A nanobody against the RNA-binding protein Hfq

A phenylalanine sits among leucines on the helix of Hfq, our target, here from a Bacillota bacterium. The site around it combines that helix, a strand with accessible backbone, and a loop near the C-terminus.

The target sequence: MNKLTQNLQDRFLDLLRSQNIAVTVYLLNGYQIKGVITGFDSFTIVVSDGTREDLIYKHAISTITPSRFVNFIPTKEKGENAESG

The starting nanobody: QVQLVESGGGLVQAGGSLRLSCAASGRTFRIFIMGWFRQAPGKEREIVGAIVWDGSDTYYADSVRGRVTISRDYAQNTVYLQMNSLKPEDTAVYYCAALGNVIFFGGFRPQHFQYWGQGTQVTVSS

This is the structural model for those sequences.
């Protein structure tokens, strides 16, 4: 079945982590955590500000906002996607 | 900014079909996901389905699964919602919405979407 939400989350998190982009994590309780995503799995993310790391359960998160615009739609290599299979 | 304009709503008989359109204009490169929501009288706005802007994946709510299809016209920056086998409980205002630079958790909720159309009424008579 369609796993759009999970797939999009993974792509976005991996992009933010790999590009070392600062984020703000908005928790469901209204608390905010700022830093860079250094890792994640199916249930958690790790955010670091350089002096501490916070392990945050995904179910406690409302949204994550990057500090700058990030192009989340992957750019295919030039026309090689026209190859069969 | 991004502007969204829905069209195609109207009155249709139960069992019939209807295609809604959502034309996107402006800074459309900011769009990651286009979604269709609906709000029936006395109910909260709910997700109907969504499509990743590049067309790579789609999502459909259980209440409409198997009866709707979302597709995109890349040349026209237009997303369609094809609805088949319509039922009176599908009667609602249908909204097109776009999501940009935000990761959200807990499913597709209206507050996660940044850009909205004005809505188009779909009425299914028995």
């Amino acid at each position: 079945m369609n796993k759009l939400t999970q797939n999009l989350q993974d792509r976005f998190l991996d992009l933010l982590r790999s590009q070392n982009i600062a984020v703000t994590v908005y928790l469901l309780n209204g608390y905010q955590i700022k830093g860079v995503i250094t890792g994640f799995d199916s249930f958690t993310i790790v955010v670091s500000d350089g002096t501490r790391e916070d392990l945050i359960y995904k179910h406690a998160i409302s949204t994550i906002t990057p500090s700058r615009f990030v192009n989340f739609i992957p750019t295919k290599e030039k026309g090689e996607n026209a190859e069969s299979g | 900014q991004v502007q969204l304009v829905e069209s195609g709503g109207g009155l249709v008989q139960a069992g019939g079909s209807l295609r809604l359109s959502c034309a996107a204009s402006g800074r459309t490169f900011r769009i990651f996901i286009m979604g269709w929501f609906r709000q029936a009288p006395g109910k909260e706005r709910e997700i109907v389905g969504a499509i990743v802007w590049d067309g790579s994946d789609t999502y459909y709510a259980d209440s409409v699964r198997g009866r709707v299809t979302i597709s995109r016209d890349y040349a026209q920056n237009t997303v369609y919602l094809q609805m088949n086998s319509l039922k009176p409980e599908d009667t609602a205002v249908y909204y097109c919405a776009a999501l940009g630079n935000v990761i959200f958790f807990g499913g597709f909720r209206p507050q996660h979407f940044q850009y909205w159309g004005q809505g188009t009424q779909v009425t299914v008579s028995s």

Residues are numbered sequentially along each chain, without an antibody scheme. Nothing here has been assayed: the structures and all effects on binding are a model's predictions.

That phenylalanine is Hfq's Phe12, and the nanobody reaches it with Ile103 of CDR3, a loop that also hydrogen-bonds to the strand. CDR1 meets Hfq's C-terminal loop, while CDR2 lies mainly against its Leu4. Each candidate is built on, and compared with, the best design so far, which we call the reference. Swaps are always in the nanobody.

(1) Tyr59→Glu in CDR2 with Phe105→Leu in CDR3 scores below the reference. Tyr59 normally rests on Hfq's Asn2 and Leu4, and Phe105 on its Gln9, Lys58, Ile61 and Ile64. The model cannot place this candidate reliably; losing either aromatic surface might be responsible.

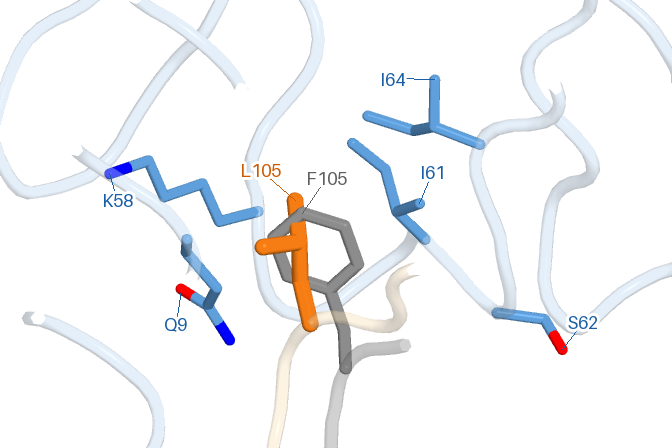
Phe105→Leu beside Hfq's Gln9, Lys58, Ile61 and Ile64, with the old side chain gray, the new one orange and the target's residues blue. The close-ups each come from a single predicted structure, whose polar contacts are dashed; the discussion ignores those that don't recur across predictions.

(2) Val52→Ile in CDR2 leaves predicted affinity essentially unchanged. The longer side chain keeps Hfq's Leu4 and also reaches Leu8. This greasy patch seems to accept an extra carbon without rewarding it, and the reference stays.

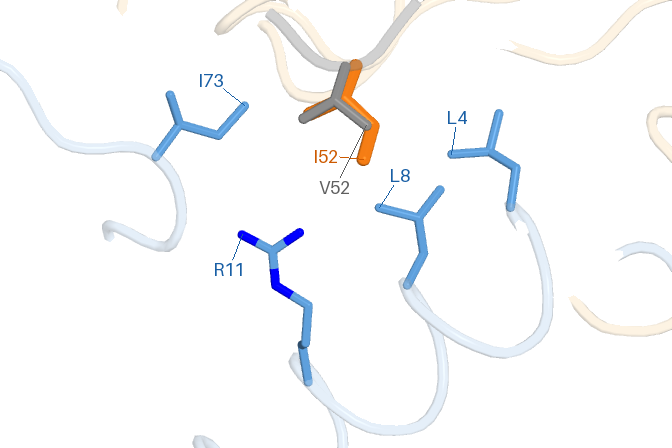
Val52→Ile near Hfq's Leu4 and Leu8.

(3) With Tyr59→Leu and Asn101→Leu, predicted affinity falls sharply. In the reference, Asn101 of CDR3 lies against Hfq's Phe69 and Val70 and hydrogen-bonds to the Val70 backbone. Leucine's side chain cannot make that bond, though the loss of Tyr59 may also matter. No dependable pose emerges.

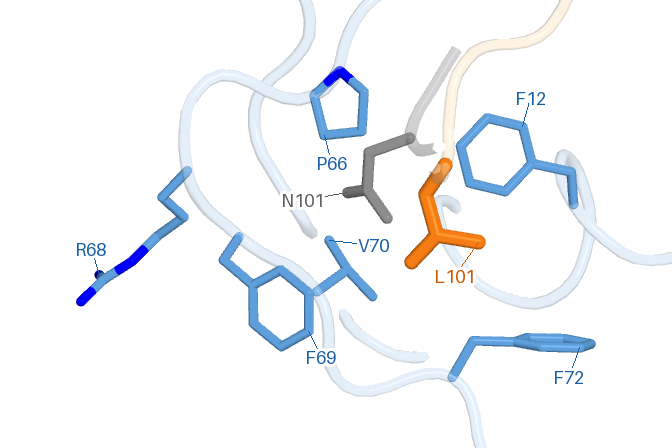
Asn101→Leu by Hfq's Phe69, Val70 and Phe72.

(4) Val52→Arg with Thr58→Asn, both in CDR2, scores far below the reference. Val52 sits on Hfq's Leu4, which Thr58 only grazes. The new arrangement is uncertain, but a long, charged side chain plausibly suits that leucine poorly.

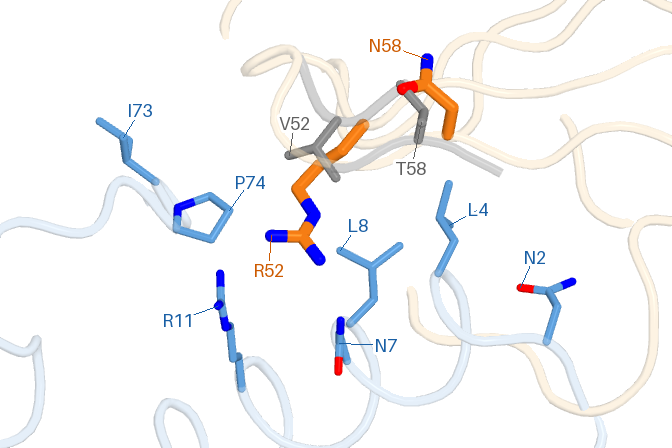
Val52→Arg and Thr58→Asn around Hfq's Asn2, Leu4 and Leu8.

(5) Val102→Arg with Phe105→Arg in CDR3 underperforms badly in silico. Val102 ordinarily meets Hfq's Thr63. An arginine at 105 would bring positive charge toward the target's Lys58 and isoleucines, a possible cause, although no trustworthy pose is available to confirm it.

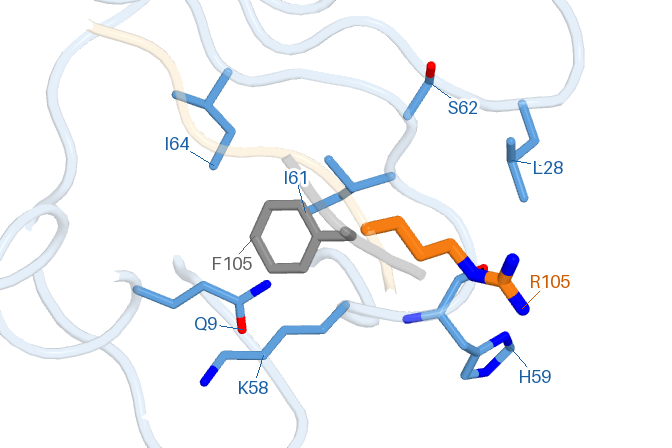
Phe105→Arg near Hfq's Gln9, Lys58, Ile61 and Ile64.

(6) Asn101→Tyr with Ile103→Tyr is predicted to be very harmful. Ile103 nestles among Hfq's Gln9, Phe12, Leu13 and Ile64, with its backbone bonded to that of Ile64. Bulky rings may crowd this pocket or disrupt the bond to Val70; the model settles on no clear complex.

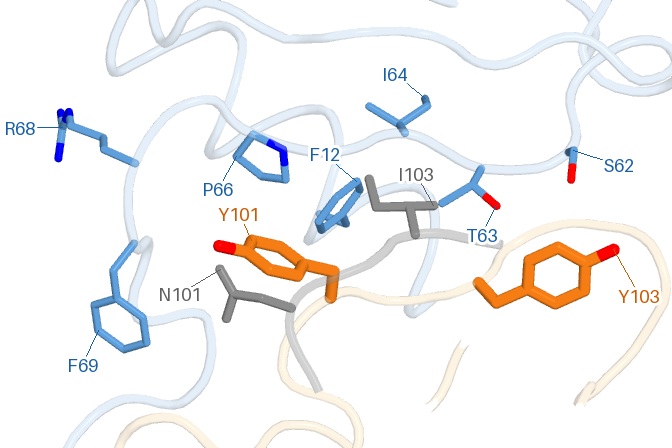
Asn101→Tyr and Ile103→Tyr by Hfq's Phe12, Ile64 and Phe69.

(7) Predicted affinity decreases steeply for Phe32→Lys in CDR1 with Tyr59→Phe. Phe32 covers Hfq's Phe72 and Ile73, hydrophobic partners unlikely to welcome a charge. Position 59 loses only a hydroxyl, but with the pose unresolved we cannot clear it.

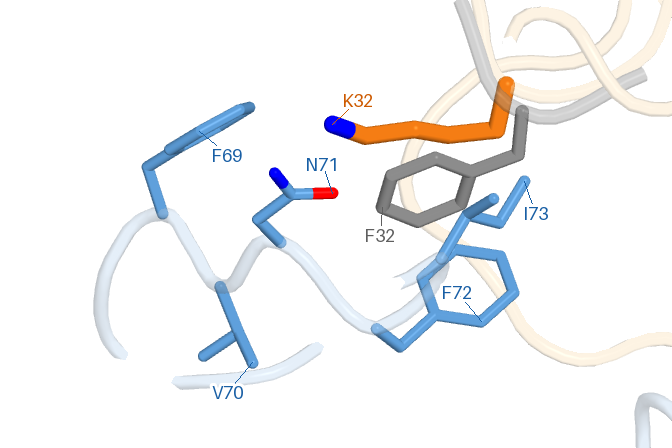
Phe32→Lys beside Hfq's Phe72 and Ile73.

(8) Asn101→Arg, on its own, scores below the reference. The docking becomes unreliable, and this time position 101 alone is responsible. A short amide probably reaches Hfq's Val70 backbone with a geometry that the much longer arginine cannot reproduce.

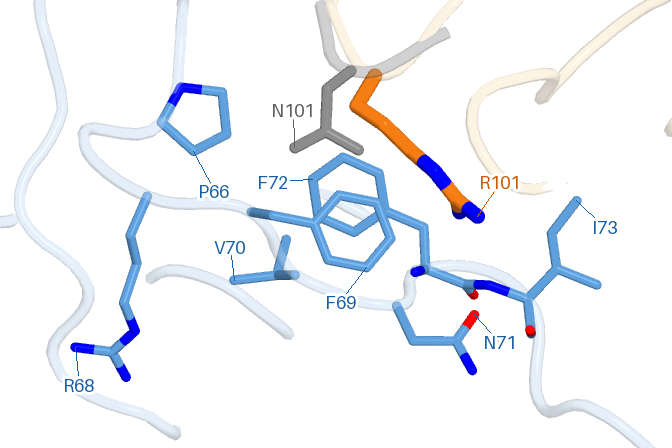
Asn101→Arg among Hfq's Arg68, Phe69, Val70 and Phe72.

(9) With Ser56→Asn in CDR2 and Ile103→Thr, predicted affinity falls a long way. Ser56 has no consistent partner on Hfq, so suspicion turns to threonine, which would bring a hydroxyl toward the target's Phe12 and Leu13. Without a credible pose, that remains an inference.

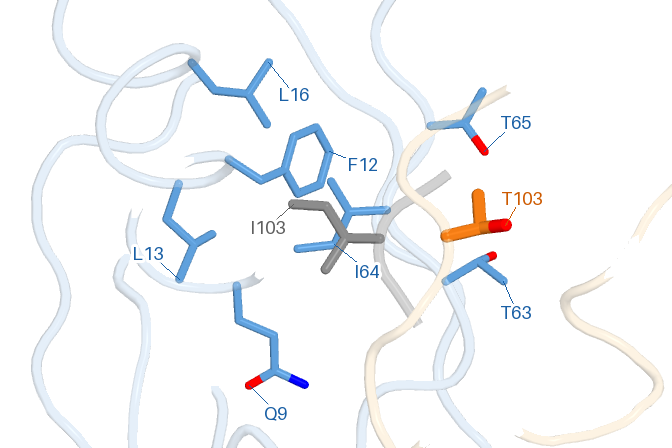
Ile103→Thr facing Hfq's Phe12, Leu13 and Ile64.

(10) Asn101→Pro with Ile103→Ala underperforms in silico. Proline removes the amide that bonds to Hfq's Val70 and constrains the loop, while alanine would leave the pocket by Phe12 largely empty. Either could explain why the model finds no firm placement.

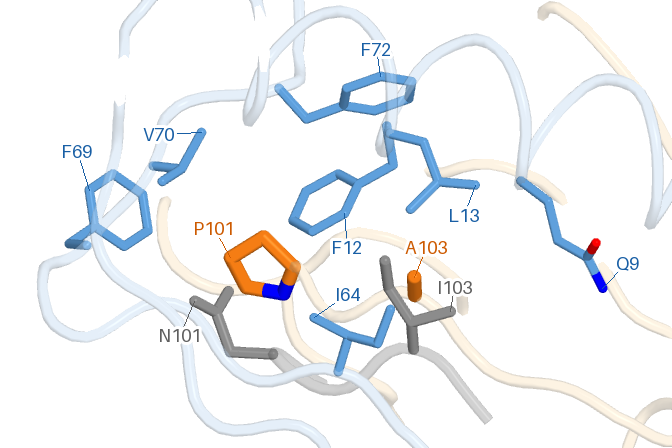
Asn101→Pro and Ile103→Ala near Hfq's Phe12, Ile64 and Val70.

(11) Tyr59→Lys with Phe104→Tyr in CDR3 scores well below the reference. Phe104 leans on Hfq's Thr5, and its backbone bonds to Gln9. The new hydroxyl may fit poorly, or lysine may be a poor partner for the target's Leu4; the uncertain pose cannot distinguish them.

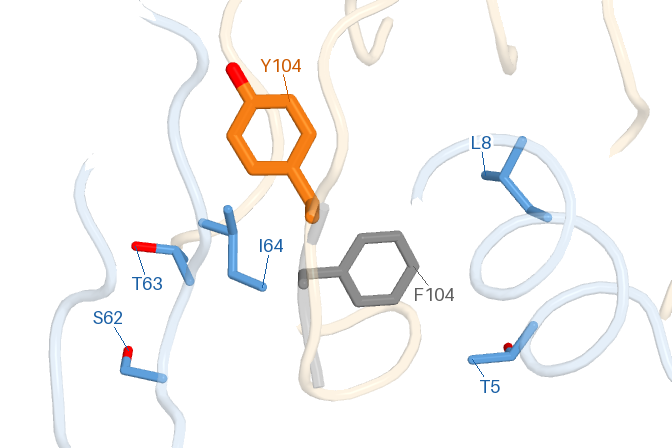
Phe104→Tyr, laid onto the earlier design's pose, near Hfq's Thr5 and Leu8.

(12) Ala50→Pro in CDR2 is predicted to be harmful. Ala50 merely brushes Hfq's Leu4, so contacts hardly explain the loss of a reliable pose. Proline lacks a backbone NH and may disturb the nanobody's own structure.

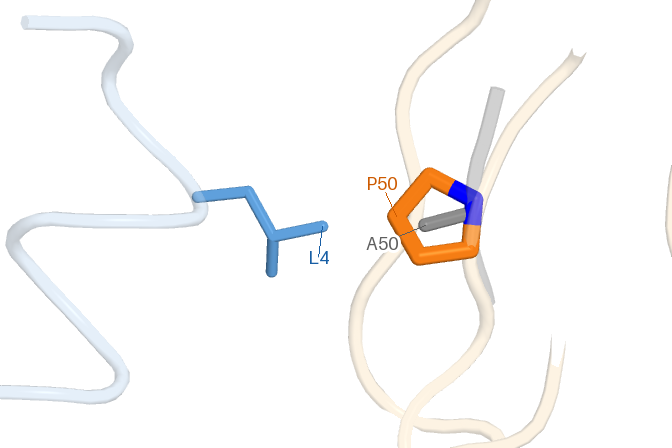
Ala50→Pro near Hfq's Leu4.

(13) With Ile103→Val, predicted affinity rises, and this candidate becomes the reference. Valine keeps Hfq's Gln9, Phe12 and Leu13, and the backbone bond to Ile64. Elsewhere, Asn101 gains the target's Pro66 and Asp54 loses its Ile73. A slightly smaller, still hydrophobic side chain perhaps lets the loop seat more comfortably.

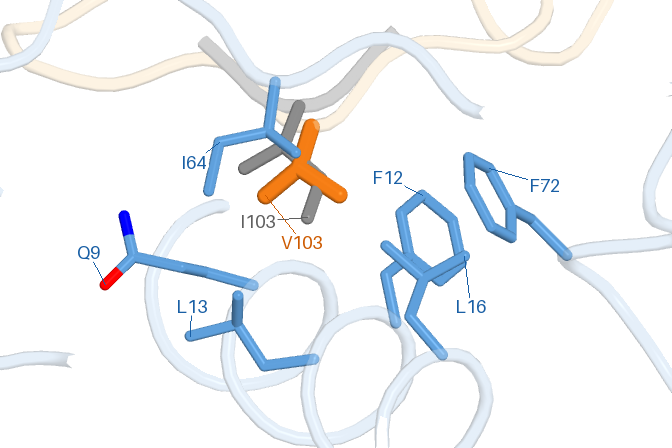
Ile103→Val amid Hfq's Gln9, Phe12, Leu13 and Ile64.

(14) Asp57→Glu in CDR2 with Val103→Phe scores far below the new reference. Asp57 touches Hfq's Leu4, and glutamate lengthens it while keeping the charge. No convincing complex forms. As with tyrosine, a ring at 103 may be too large, though neither is tested alone.

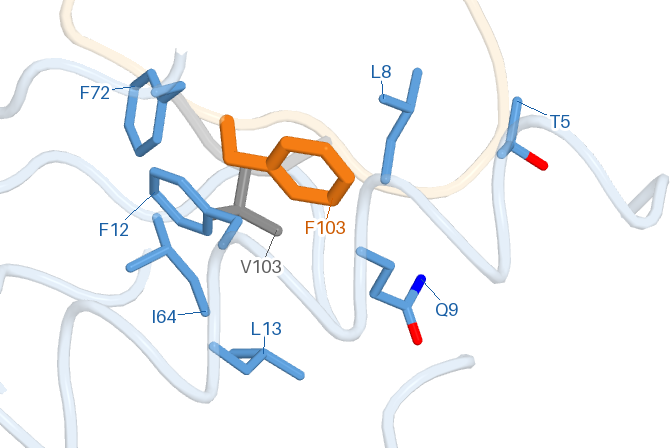
Val103→Phe by Hfq's Gln9, Phe12, Leu13 and Ile64.

(15) Phe32→Ile with Val102→Arg outperforms the reference in silico, and both swaps are carried forward. Ile32 retains Hfq's Phe72 and Ile73 and adds Phe12. Arg102 lies on the target's Thr63, where valine now only skims nearby residues. Asp54 regains Ile73, while Val103 loses Leu13. Either swap could supply the gain, and arginine's acceptance here points toward Arg105 as the trouble in candidate 5.

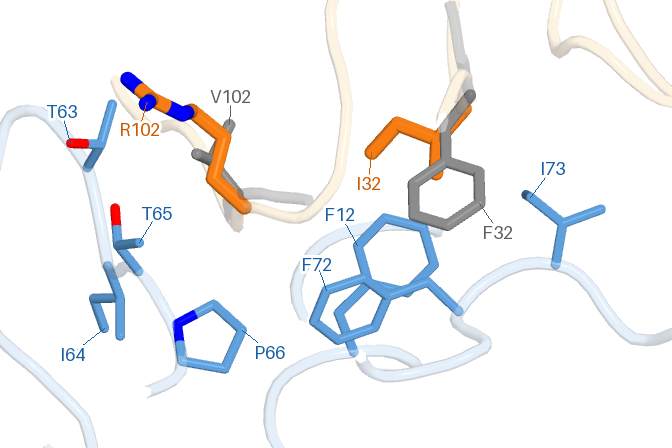
Phe32→Ile and Val102→Arg with Hfq's Phe12, Thr63, Phe72 and Ile73.

(16) For Phe29→Gly in CDR1 with Asn101→Tyr, predicted affinity decreases greatly. Both original residues touch Hfq's Phe69, and the candidate has no secure pose. Glycine may loosen CDR1, but replacing Asn101 again fits the idea that its bond to Val70 matters.

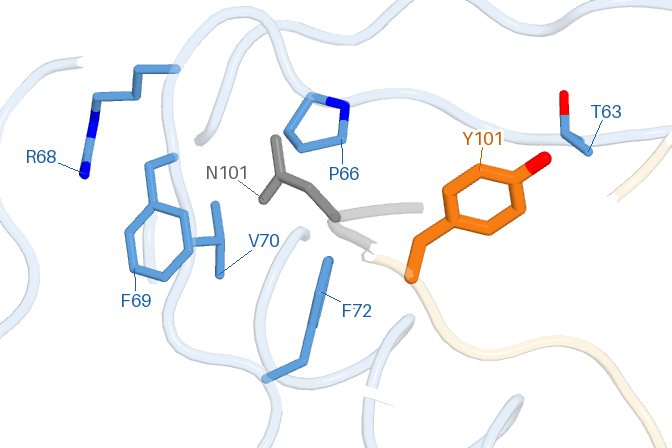
Asn101→Tyr, laid onto the earlier design's pose, near Hfq's Pro66, Phe69 and Val70.

(17) Asp57→Ser with Arg102→Ala scores below the reference. Serine still touches Hfq's Leu4, and Asn101 adds packing on Val70. Alanine, however, gives up Thr63 and only grazes its surroundings. That suggests length is useful at 102, although the lost charge at 57 could contribute.

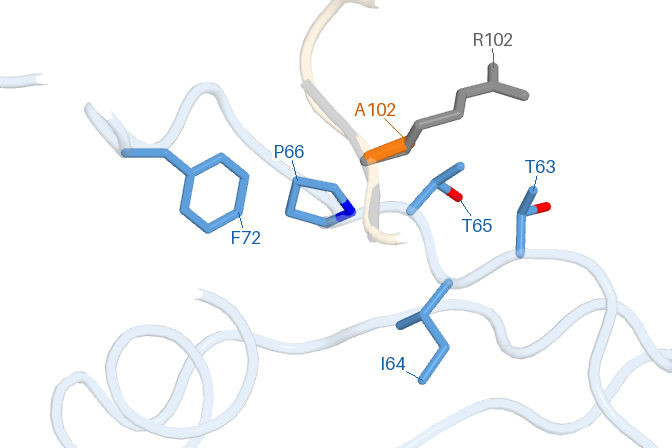
Arg102→Ala along Hfq's Thr63, Ile64 and Thr65.

(18) Phe104→Leu with Phe105→Trp is predicted to be strongly harmful. Leucine removes the ring over Hfq's Thr5. Tryptophan enlarges a residue that already meets the target's Gln9, Leu13, Lys58, Ile61 and Ile64, with a backbone bond to Ser62. Lost packing or crowding could underlie the ill-defined pose.

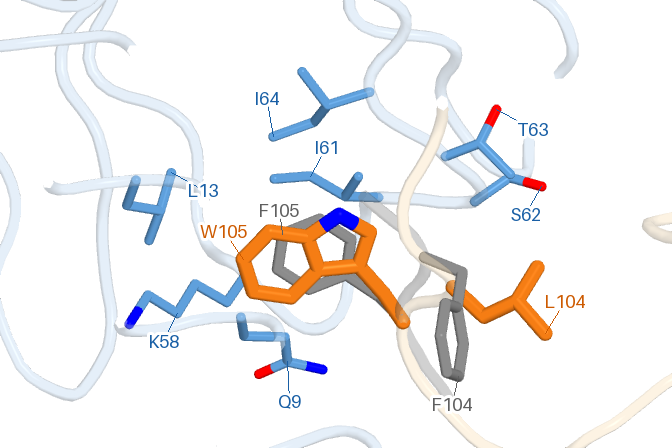
Phe104→Leu and Phe105→Trp near Hfq's Gln9, Lys58, Ser62 and Ile64.

(19) With Phe29→Ser and Phe104→Trp, predicted affinity increases, and the candidate becomes the reference. Trp104 keeps the backbone bond to Hfq's Gln9, adds a hydrogen bond to Thr5 and spreads onto Leu8 and Phe12. Ser29 lets go of the target's Phe69, Ile33 of Leu8, and Phe108 of Thr5. The indole's broad face and NH offer a likely explanation, though the swaps are not separated.

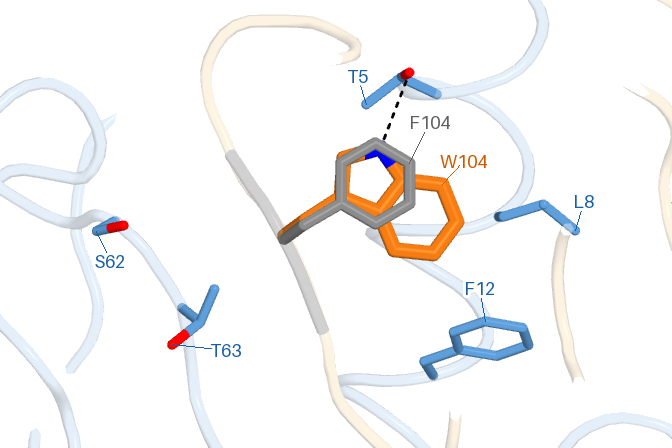
Phe104→Trp against Hfq's Thr5, Leu8 and Phe12.

Candidate 19 is the best overall, carrying Phe29→Ser, Phe32→Ile, Val102→Arg, Ile103→Val and Phe104→Trp. It scores far above the start, with a confidently predicted interface.

Its sequence: QVQLVESGGGLVQAGGSLRLSCAASGRTSRIIIMGWFRQAPGKEREIVGAIVWDGSDTYYADSVRGRVTISRDYAQNTVYLQMNSLKPEDTAVYYCAALGNRVWFGGFRPQHFQYWGQGTQVTVSS

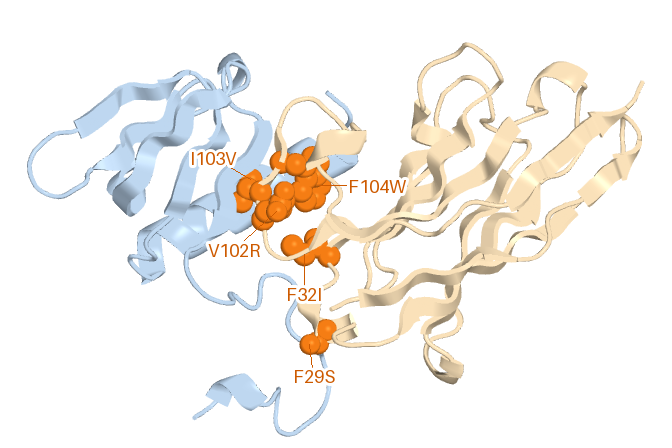
The final complex, with Hfq pale blue, the nanobody pale orange and the side chains that differ from the start as orange spheres.

So what does Hfq want from a binder? The predictions favor a CDR3 that hydrogen-bonds to the strand at Ser62 and Ile64 while hydrophobic side chains gather around Phe12. In the nanobody, that means a small branched valine at 103, tryptophan at 104 against the helix, and phenylalanine at 105. They also favor asparagine at 101 for the target's Val70 backbone, a long side chain such as arginine at 102 over its Thr63, and a hydrophobic residue at 32 for its Phe72 and Ile73. Valine or isoleucine serves at 52, while the ring at 29 appears dispensable.

The clearest things to avoid are arginine at 101 and proline at 50, each unfavorable alone. Paired swaps argue more tentatively against rings, polar groups or alanine at 103, positive charge at 32 or 52, and any tested replacement of Tyr59, Asn101 or Phe105.